# A nanobody against an archaeal PIN domain protein

The surface this nanobody covers on its target, an archaeal PIN domain-containing protein, is mostly helical, with nonpolar side chains lying among charged ones and a short loop alongside.

Target sequence: MSDNIFDSSAIINCIKAGKADKLLGQYTIELTKFEIGNYIWKRRSGLTEEECLKILRSILVLIESMNLLQVNFEEVMMIALKENITFYDASYLQAAIQYKLKLVTDDLKLYGVACKYVKSLRSLNL

Starting nanobody: QVQLVESGGGLVQAGDSLRLSCAASGRTSSISAMAWFRQAPGKEREFVAAIRWSDGSTYYADSVRGRFTISKDNAKNTVNLRMNSLKSEDTAIYYCAALTVREGVGVNLSLLYDYWGQGTQVTVSS

In silico complex, binder last:
Amino acid sequence: MSDNIFDSSAIINCIKAGKADKLLGQYTIELTKFEIGNYIWKRRSGLTEEECLKILRSILVLIESMNLLQVNFEEVMMIALKENITFYDASYLQAAIQYKLKLVTDDLKLYGVACKYVKSLRSLNL
Amino acid sequence: QVQLVESGGGLVQAGDSLRLSCAASGRTSSISAMAWFRQAPGKEREFVAAIRWSDGSTYYADSVRGRFTISKDNAKNTVNLRMNSLKSEDTAIYYCAALTVREGVGVNLSLLYDYWGQGTQVTVSS
């Protein structure tokens, strides 16, 4: 397993830590765009509309330099039920399993579950 | 601030080669990667290629892999895009972008592609 799939938590933290170049050519899934949009929306009280849009555009351009993978939704559901994690978290894990990738996540629950299946990393250790 | 200037665009025939250059000036020490994007009329902008500044690793969109080569010249703070075996579908405005490391803005996110050139037109006729 030579390449990484990143969930939204790891992408955000790589950006915050000045490590966004670690994301070039790596993997994520379409769900990440929605989670990042919601991340910005939740923090809107300190931002104008234009600031929210600028941040969103910048992160979406970054994601254009990554590879978006498809998931198998039935396998996602089986993982989510088996491990008692959200369907959203299971989507990242299913993609990591299917494409034989390491998972980078800063969600400690997903990290702990994912280690049973694939090599898992936190963004700090990149 | 970083300024980016593209050059090398033009009109060519299918099968020809073309070399684009992007020169960076200003606070170039903040650059961690440089990338090319392109936008054809009526289409969304798409990623073409990127090069990581620290180790020279290169990344390509599937549509150009094997035909295009990105390289850098550290002494001149420039990146080049050699485009071989050009096709009519490569017709687009090509934009250079710089991935920079900066302190947080708004939600403490480092914005990735904050600096863009004005673009250079590539037209491939059959």
């Amino acid at each position: 397993m030579s390449d990484n799939i990143f969930d939204s938590s790891a992408i955000i933290n790589c950006i915050k830590a000045g490590k966004a170049d670690k994301l070039l050519g790596q993997y994520t899934i379409e769900l990440t765009k929605f989670e990042i949009g919601n991340y910005i929306w939740k923090r809107r009280s300190g931002l104008t509309e234009e600031e929210c849009l600028k941040i969103l555009r910048s992160i979406l351009v970054l994601i254009e330099s990554m590879n978006l993978l498809q998931v198998n939704f039935e396998e996602v559901m089986m993982i989510a039920l088996k491990e008692n994690i959200t369907f959203y978290d299971a989507s990242y894990l299913q993609a990591a399993i299917q494409y034989k990738l390491k998972l980078v996540t800063d969600d400690l629950k997903l990290y702990g579950v994912a280690c049973k299946y694939v090599k898992s990393l936190r963004s700090l250790n990149l | 601030q970083v300024q980016l200037v593209e050059s090398g665009g033009g009109l060519v025939q299918a099968g020809d080669s073309l070399r684009l250059s992007c020169a960076a000036s200003g606070r170039t020490s903040s650059i961690s990667a440089m990338a090319w994007f392109r936008q054809a009329p009526g289409k969304e902008r798409e990623f073409v290629a990127a090069i990581r500044w620290s180790d020279g690793s290169t990344y390509y969109a599937d549509s150009v892999r094997g035909r295009f080569t990105i390289s850098k010249d550290n002494a001149k703070n420039t990146v080049n895009l050699r485009m071989n075996s050009l096709k009519s579908e490569d017709t687009a405005i090509y934009y250079c972008a710089a991935l920079t490391v900066r302190e947080g803005v708004g939600v403490n996110l480092s914005l990735l592609y904050d600096y863009w050139g004005q673009g250079t037109q590539v037209t491939v006729s059959s």

Numbering is sequential along each chain, not by an antibody scheme. All structures and changes in binding here are predictions rather than measurements.

The binder's CDR1 and CDR2 meet the target around D21 and L24, its framework covers target V61, E64 and S65, and CDR3 reaches from target I15 to L62. Each design makes substitutions in the baseline, the best binder up to that point, and is compared with it.

## N108D/L111V

Predicted binding improves after N108D/L111V. CDR3 position 108 grazes target K16 before and after, though aspartate may complement that lysine's charge. The smaller V111 brushes target I15 and A20 instead of S58, which binder L112 now rests against. Either substitution could be responsible, and both enter the baseline.

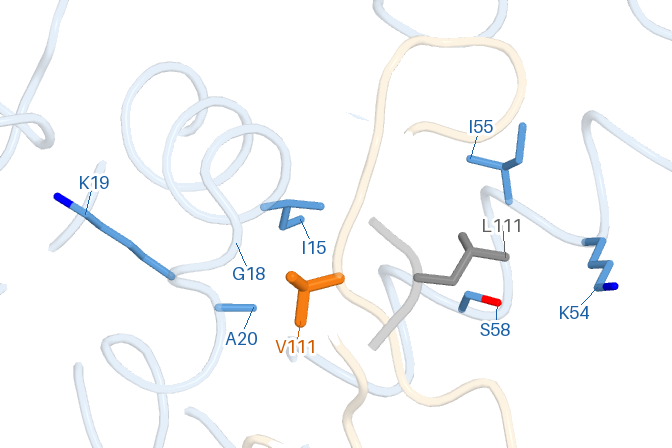
L111V near target I15, A20 and S58, with the old side chain gray, the new one orange and target residues blue. Throughout, dashed lines are the polar contacts of just the one model drawn; the text goes by what most predictions agree on, which may be fewer bonds.

## A50Y/Y59T

The thing to know about A50Y/Y59T is that it greatly weakens the predicted interaction. In CDR2, A50 and Y59 both lie against target L24, with Y59 also covering G25. The variant has no reliable placement; tyrosine may crowd position 50, or threonine may leave the loop uncovered.

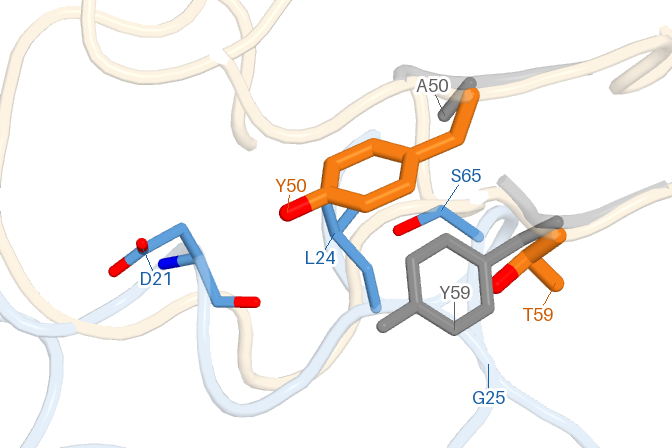
A50Y/Y59T laid onto the baseline pose, near target L24 and G25.

## R52K/V107M

Computed affinity following R52K/V107M turns out far lower, with no trustworthy pose. R52 in CDR2 gives target D21 a salt bridge and a backbone hydrogen bond, while V107 in CDR3 contacts target R43 and I55. Lysine keeps the charge but may miss arginine's geometry, and methionine's share is unknown.

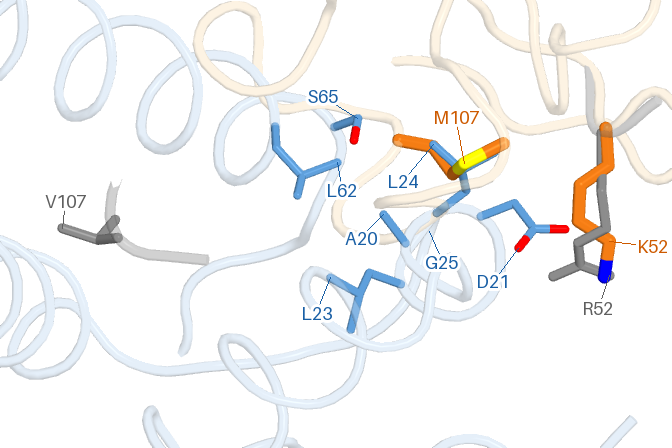
R52K/V107M overlaid on the baseline pose, with target A20, D21 and L24.

## L109A

L109A severely destabilizes the modelled complex, leaving its arrangement uncertain. The CDR3 leucine nestles against target I15, K16 and I59. Since this substitution comes alone, the side chain evidently matters, probably because alanine is too short to cover those isoleucines.

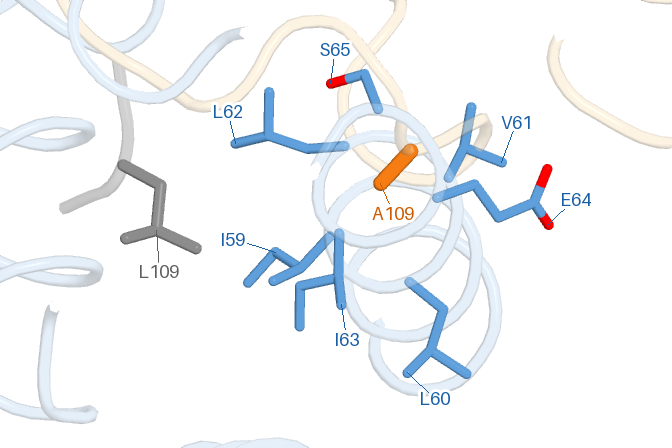
L109A laid onto the baseline pose, with target I59, V61 and L62.

## S32K/G106W

Carrying S32K/G106W, the binder is predicted to interact much more weakly than the baseline. S32 in CDR1 sits against target D21, and G106 in CDR3 skims target L47. Lysine might seem suited to an aspartate, but no convincing pose emerges, and either larger side chain could be the obstacle.

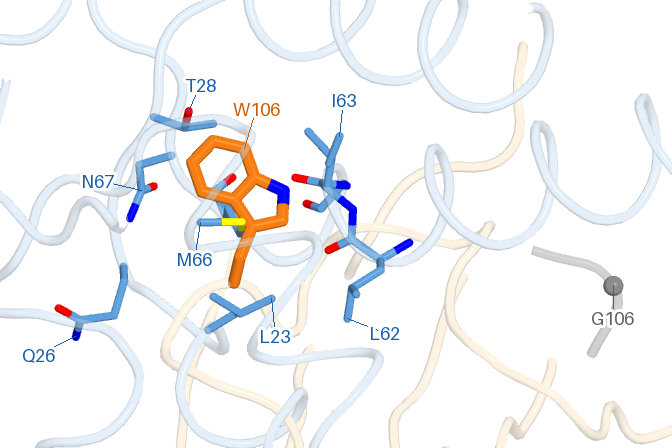
G106W superposed on the baseline pose, near target L62, I63 and E64.

## L109M/D114N

Swap in L109M/D114N and expected binding ends up about level with the baseline. M109 keeps target I15 and I59 but loses K16, while CDR3 position 114 gives up a faint touch on target S58. Unlike alanine, methionine seems to supply enough nonpolar bulk. Neither substitution is kept.

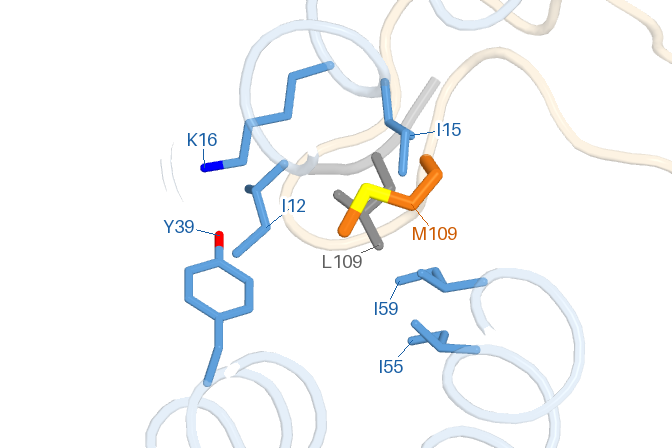
L109M among target I15, K16 and I59.

## R52M/V111I

Predicted binding deteriorates sharply after R52M/V111I, and the binder cannot be placed with confidence. Methionine cannot form a salt bridge with target D21, a plausible cause. Isoleucine also enlarges position 111 beside target I15 and A20, so the effects remain entangled.

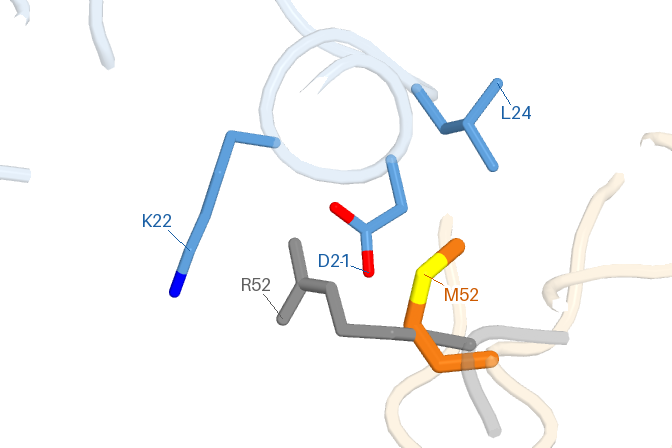
R52M beside target D21, K22 and L24.

## A33V/V111L

A33V/V111L greatly weakens the modelled interaction, leaving no dependable pose. A33 in CDR1 only grazes target L24, and V111 is similarly light on I15 and A20. The starting binder accommodates leucine at 111, so crowding by V33 is a reasonable but unproven suspicion.

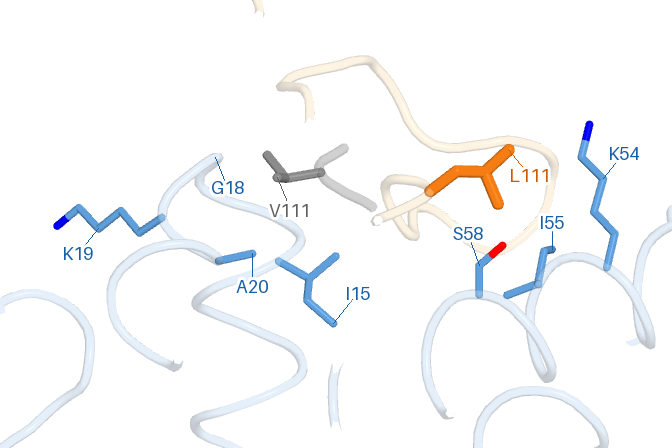
V111L laid onto the baseline pose, near target I15, A20 and S58.

## Y113F

Predicted affinity following Y113F turns out higher. Both rings at this CDR3 position lie against target V61 and L62, so the contacts alone do not explain the gain. Removing the hydroxyl may spare the cost of burying a polar group on a nonpolar patch. F113 joins the baseline.

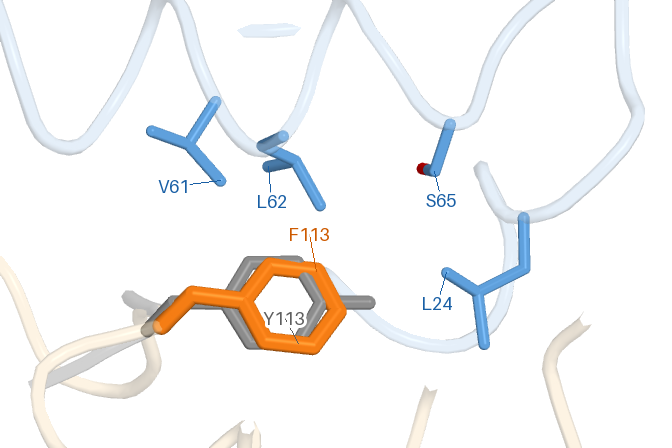
Y113F against target V61 and L62.

## G106V/S110A

G106V/S110A destabilizes the computed complex. Neither G106 nor S110 holds a steady target contact in this baseline; afterwards V106 still has none, and A110 just brushes target I15. The contacts leave this loss unexplained, and the pair is dropped.

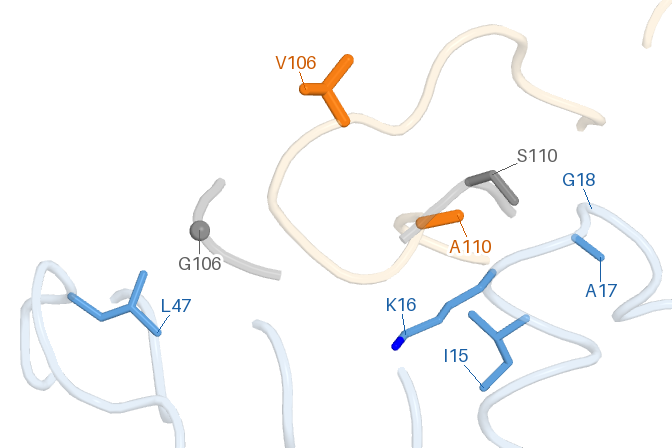
G106V/S110A with target I15, K16 and L47.

## S54L/F113L

With S54L/F113L, the predicted interaction is far weaker than the baseline's. Binder position 54 in CDR2 loses its light touch on target D21, and L113 no longer holds target V61 and L62. That patch may need a ring's reach, although S54L could contribute to the loss.

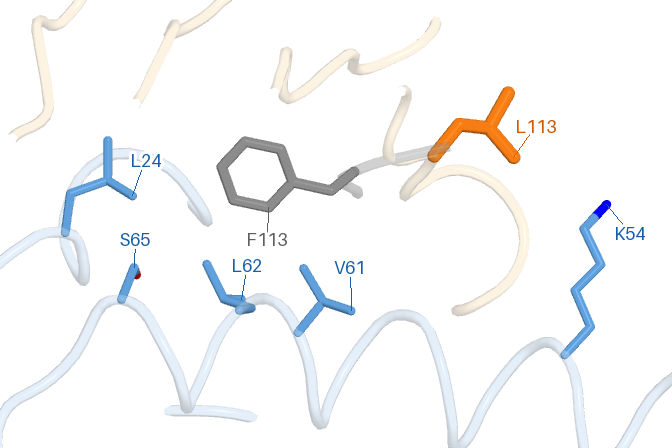
F113L near target V61, L62 and S65.

## L99I/D108H

Swap in L99I/D108H and the design ends up a much weaker predicted binder. L99 in CDR3 spans target A20, D21 and L62, whereas I99 contacts L24 instead. Position 108 has no steady partner either way. Isoleucine's earlier branch may fit poorly, though its effect is not isolated.

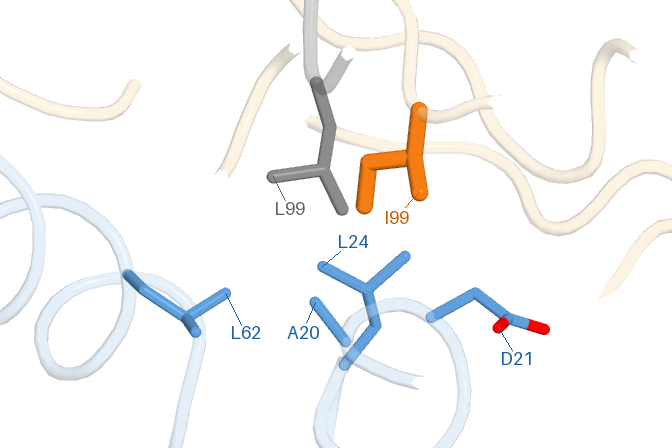
L99I among target A20, D21, L24 and L62.

## R102S

Modelled binding remains comparable after R102S. Neither residue at this CDR3 position engages the target steadily, which may explain the tolerance. Binder V107 gains a contact with target Y39 without evident benefit, and the baseline retains arginine.

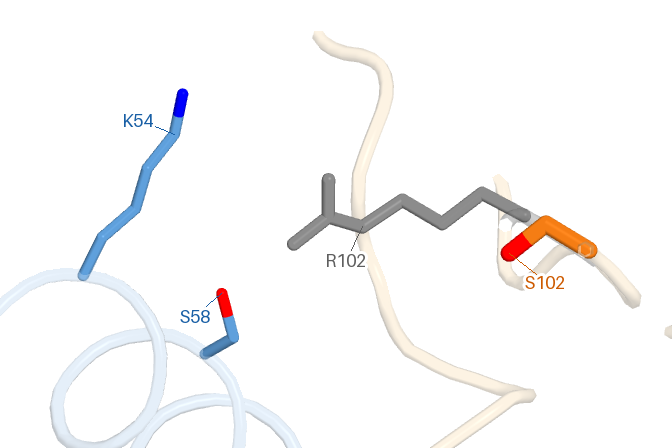
R102S with target K54 and S58.

## R52K/L99F

R52K/L99F is predicted to weaken the interaction greatly. K52 still touches target D21 but loses the salt bridge and hydrogen bond, and its positive charge lies near target K22. F99 leaves target A20 and D21, contacting V61 and L62. The pose shifts, separating framework F37 from target V61 and F47 from E64.

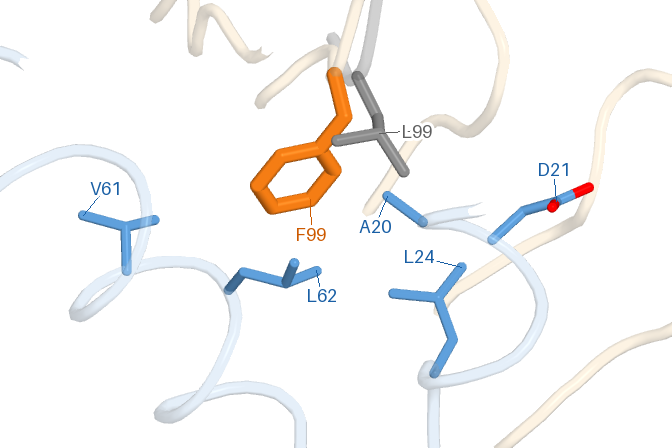
L99F amid target A20, D21, V61 and L62.

## R52L/V105R

Expected affinity following R52L/V105R turns out lower. L52 rests on target D21 and L24, but nonpolar contact presumably cannot replace arginine's salt bridge and hydrogen bond. CDR3 position 105 has no steady partner before or after, though an indirect effect remains possible.

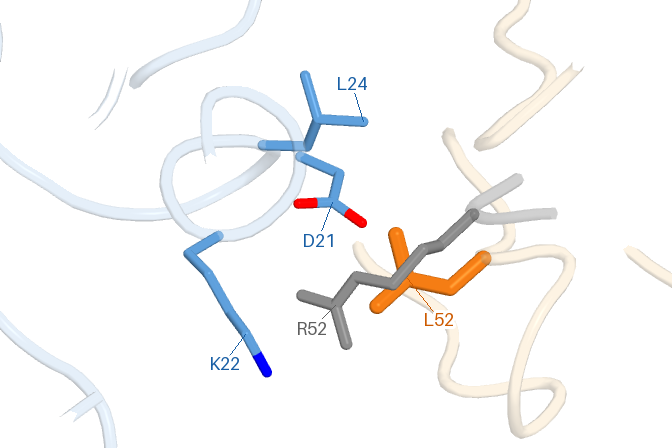
R52L next to target D21, K22 and L24.

## L99H

L99H strongly destabilizes the predicted complex, and no credible pose remains. Leucine's place against target A20, D21 and L62 is largely nonpolar. A flat, polar imidazole probably suits it in neither shape nor chemistry.

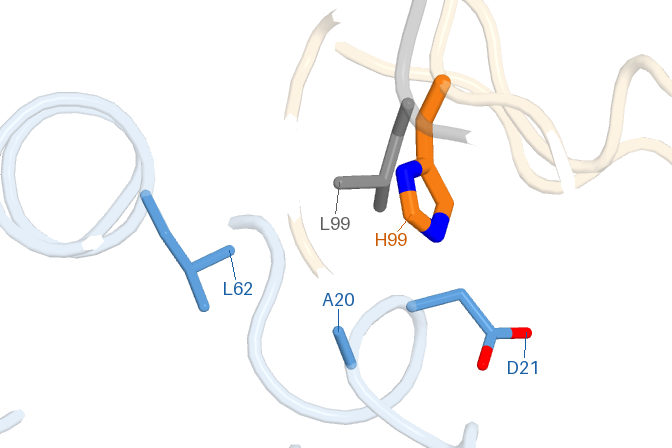
L99H near target A20, D21 and L62.

## L99F

Carrying L99F alone, the binder forms a far weaker computed interaction than the baseline. The ring contacts target L24, V61 and L62 but abandons A20 and D21. Binder R52 loses its hydrogen bond to D21, F37 loses target V61, and L112 loses target I15. Being nonpolar is apparently insufficient here: the shape must also fit.

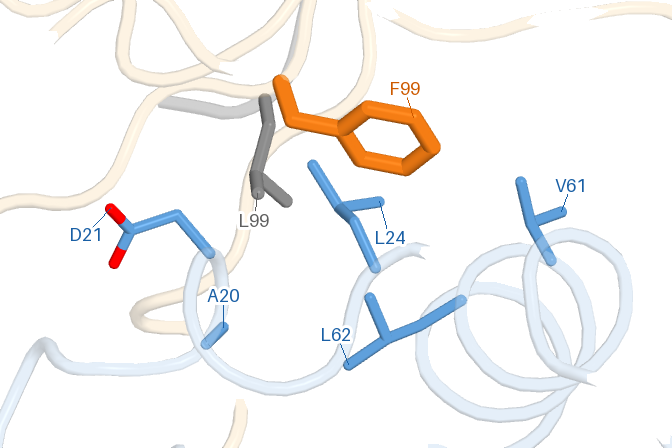
L99F with target A20, D21, L24, V61 and L62.

## G106V/D114A

Swap in G106V/D114A and the design ends up a stronger predicted binder. Neither new residue contacts the target steadily, and D114's slight touch on target S58 disappears. Elsewhere, binder L109 and L112 gain backbone hydrogen bonds to target S58, and S110 settles against I55, suggesting that CDR3 has rearranged. G106V also appears in a weaker design, so its partner or their combination may matter. Both are kept.

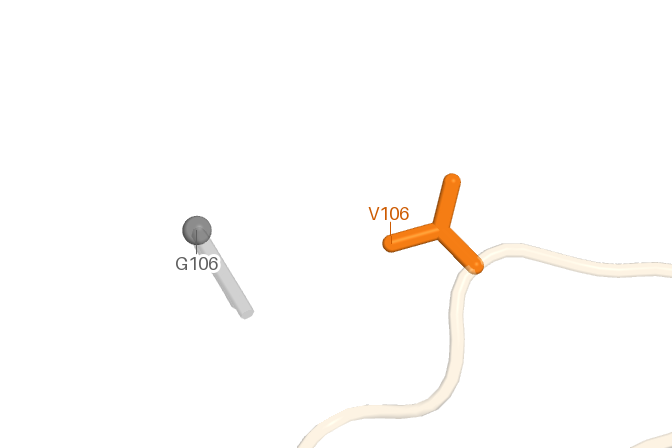
G106V with the old binder laid onto the new pose, and no target residue close enough to draw.

## What this target wants from a binder

The best design carries G106V/N108D/L111V/Y113F/D114A. It is predicted to bind far better than the starting nanobody, with moderate confidence in the modelled interface.

Final sequence: QVQLVESGGGLVQAGDSLRLSCAASGRTSSISAMAWFRQAPGKEREFVAAIRWSDGSTYYADSVRGRFTISKDNAKNTVNLRMNSLKSEDTAIYYCAALTVREGVVVDLSVLFAYWGQGTQVTVSS

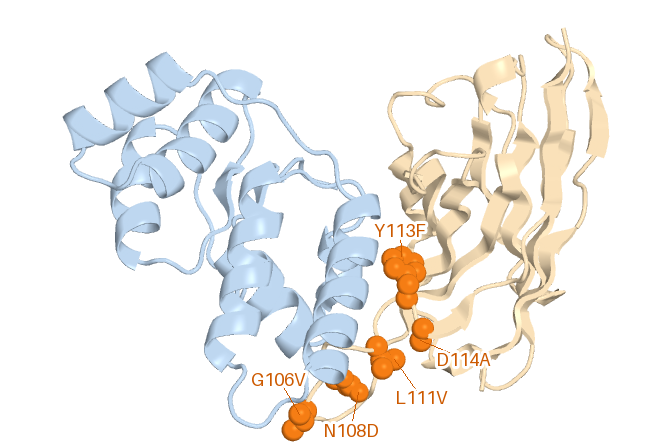
The whole final complex, with the target pale blue, the binder pale orange and side chains that differ from the start as orange spheres.

The predictions favor well-fitted nonpolar side chains in CDR3. Leucine suits position 99 against target A20 and D21. Position 109 needs leucine or perhaps methionine near target I15, and phenylalanine does best among the residues tried at 113, over target V61 and L62. In the final model, binder L112 covers target I15, I59 and L62, while L109, S110 and L112 make backbone hydrogen bonds with target S58.

They also favor arginine at 52, paired with target D21: every design replacing it fares worse, although each carries a second substitution. Binder A50 and Y59 cover target L24. Framework F37, F47 and W116 cover the stretch from target V61 to S65, and R45 forms a salt bridge with target E64, but these framework positions are untested.

The clearest things to avoid, by these predictions, are alanine at 109 and phenylalanine or histidine at 99. Paired substitutions also advise caution with isoleucine at 99, leucine at 113, and added bulk at 32, 33 or 50.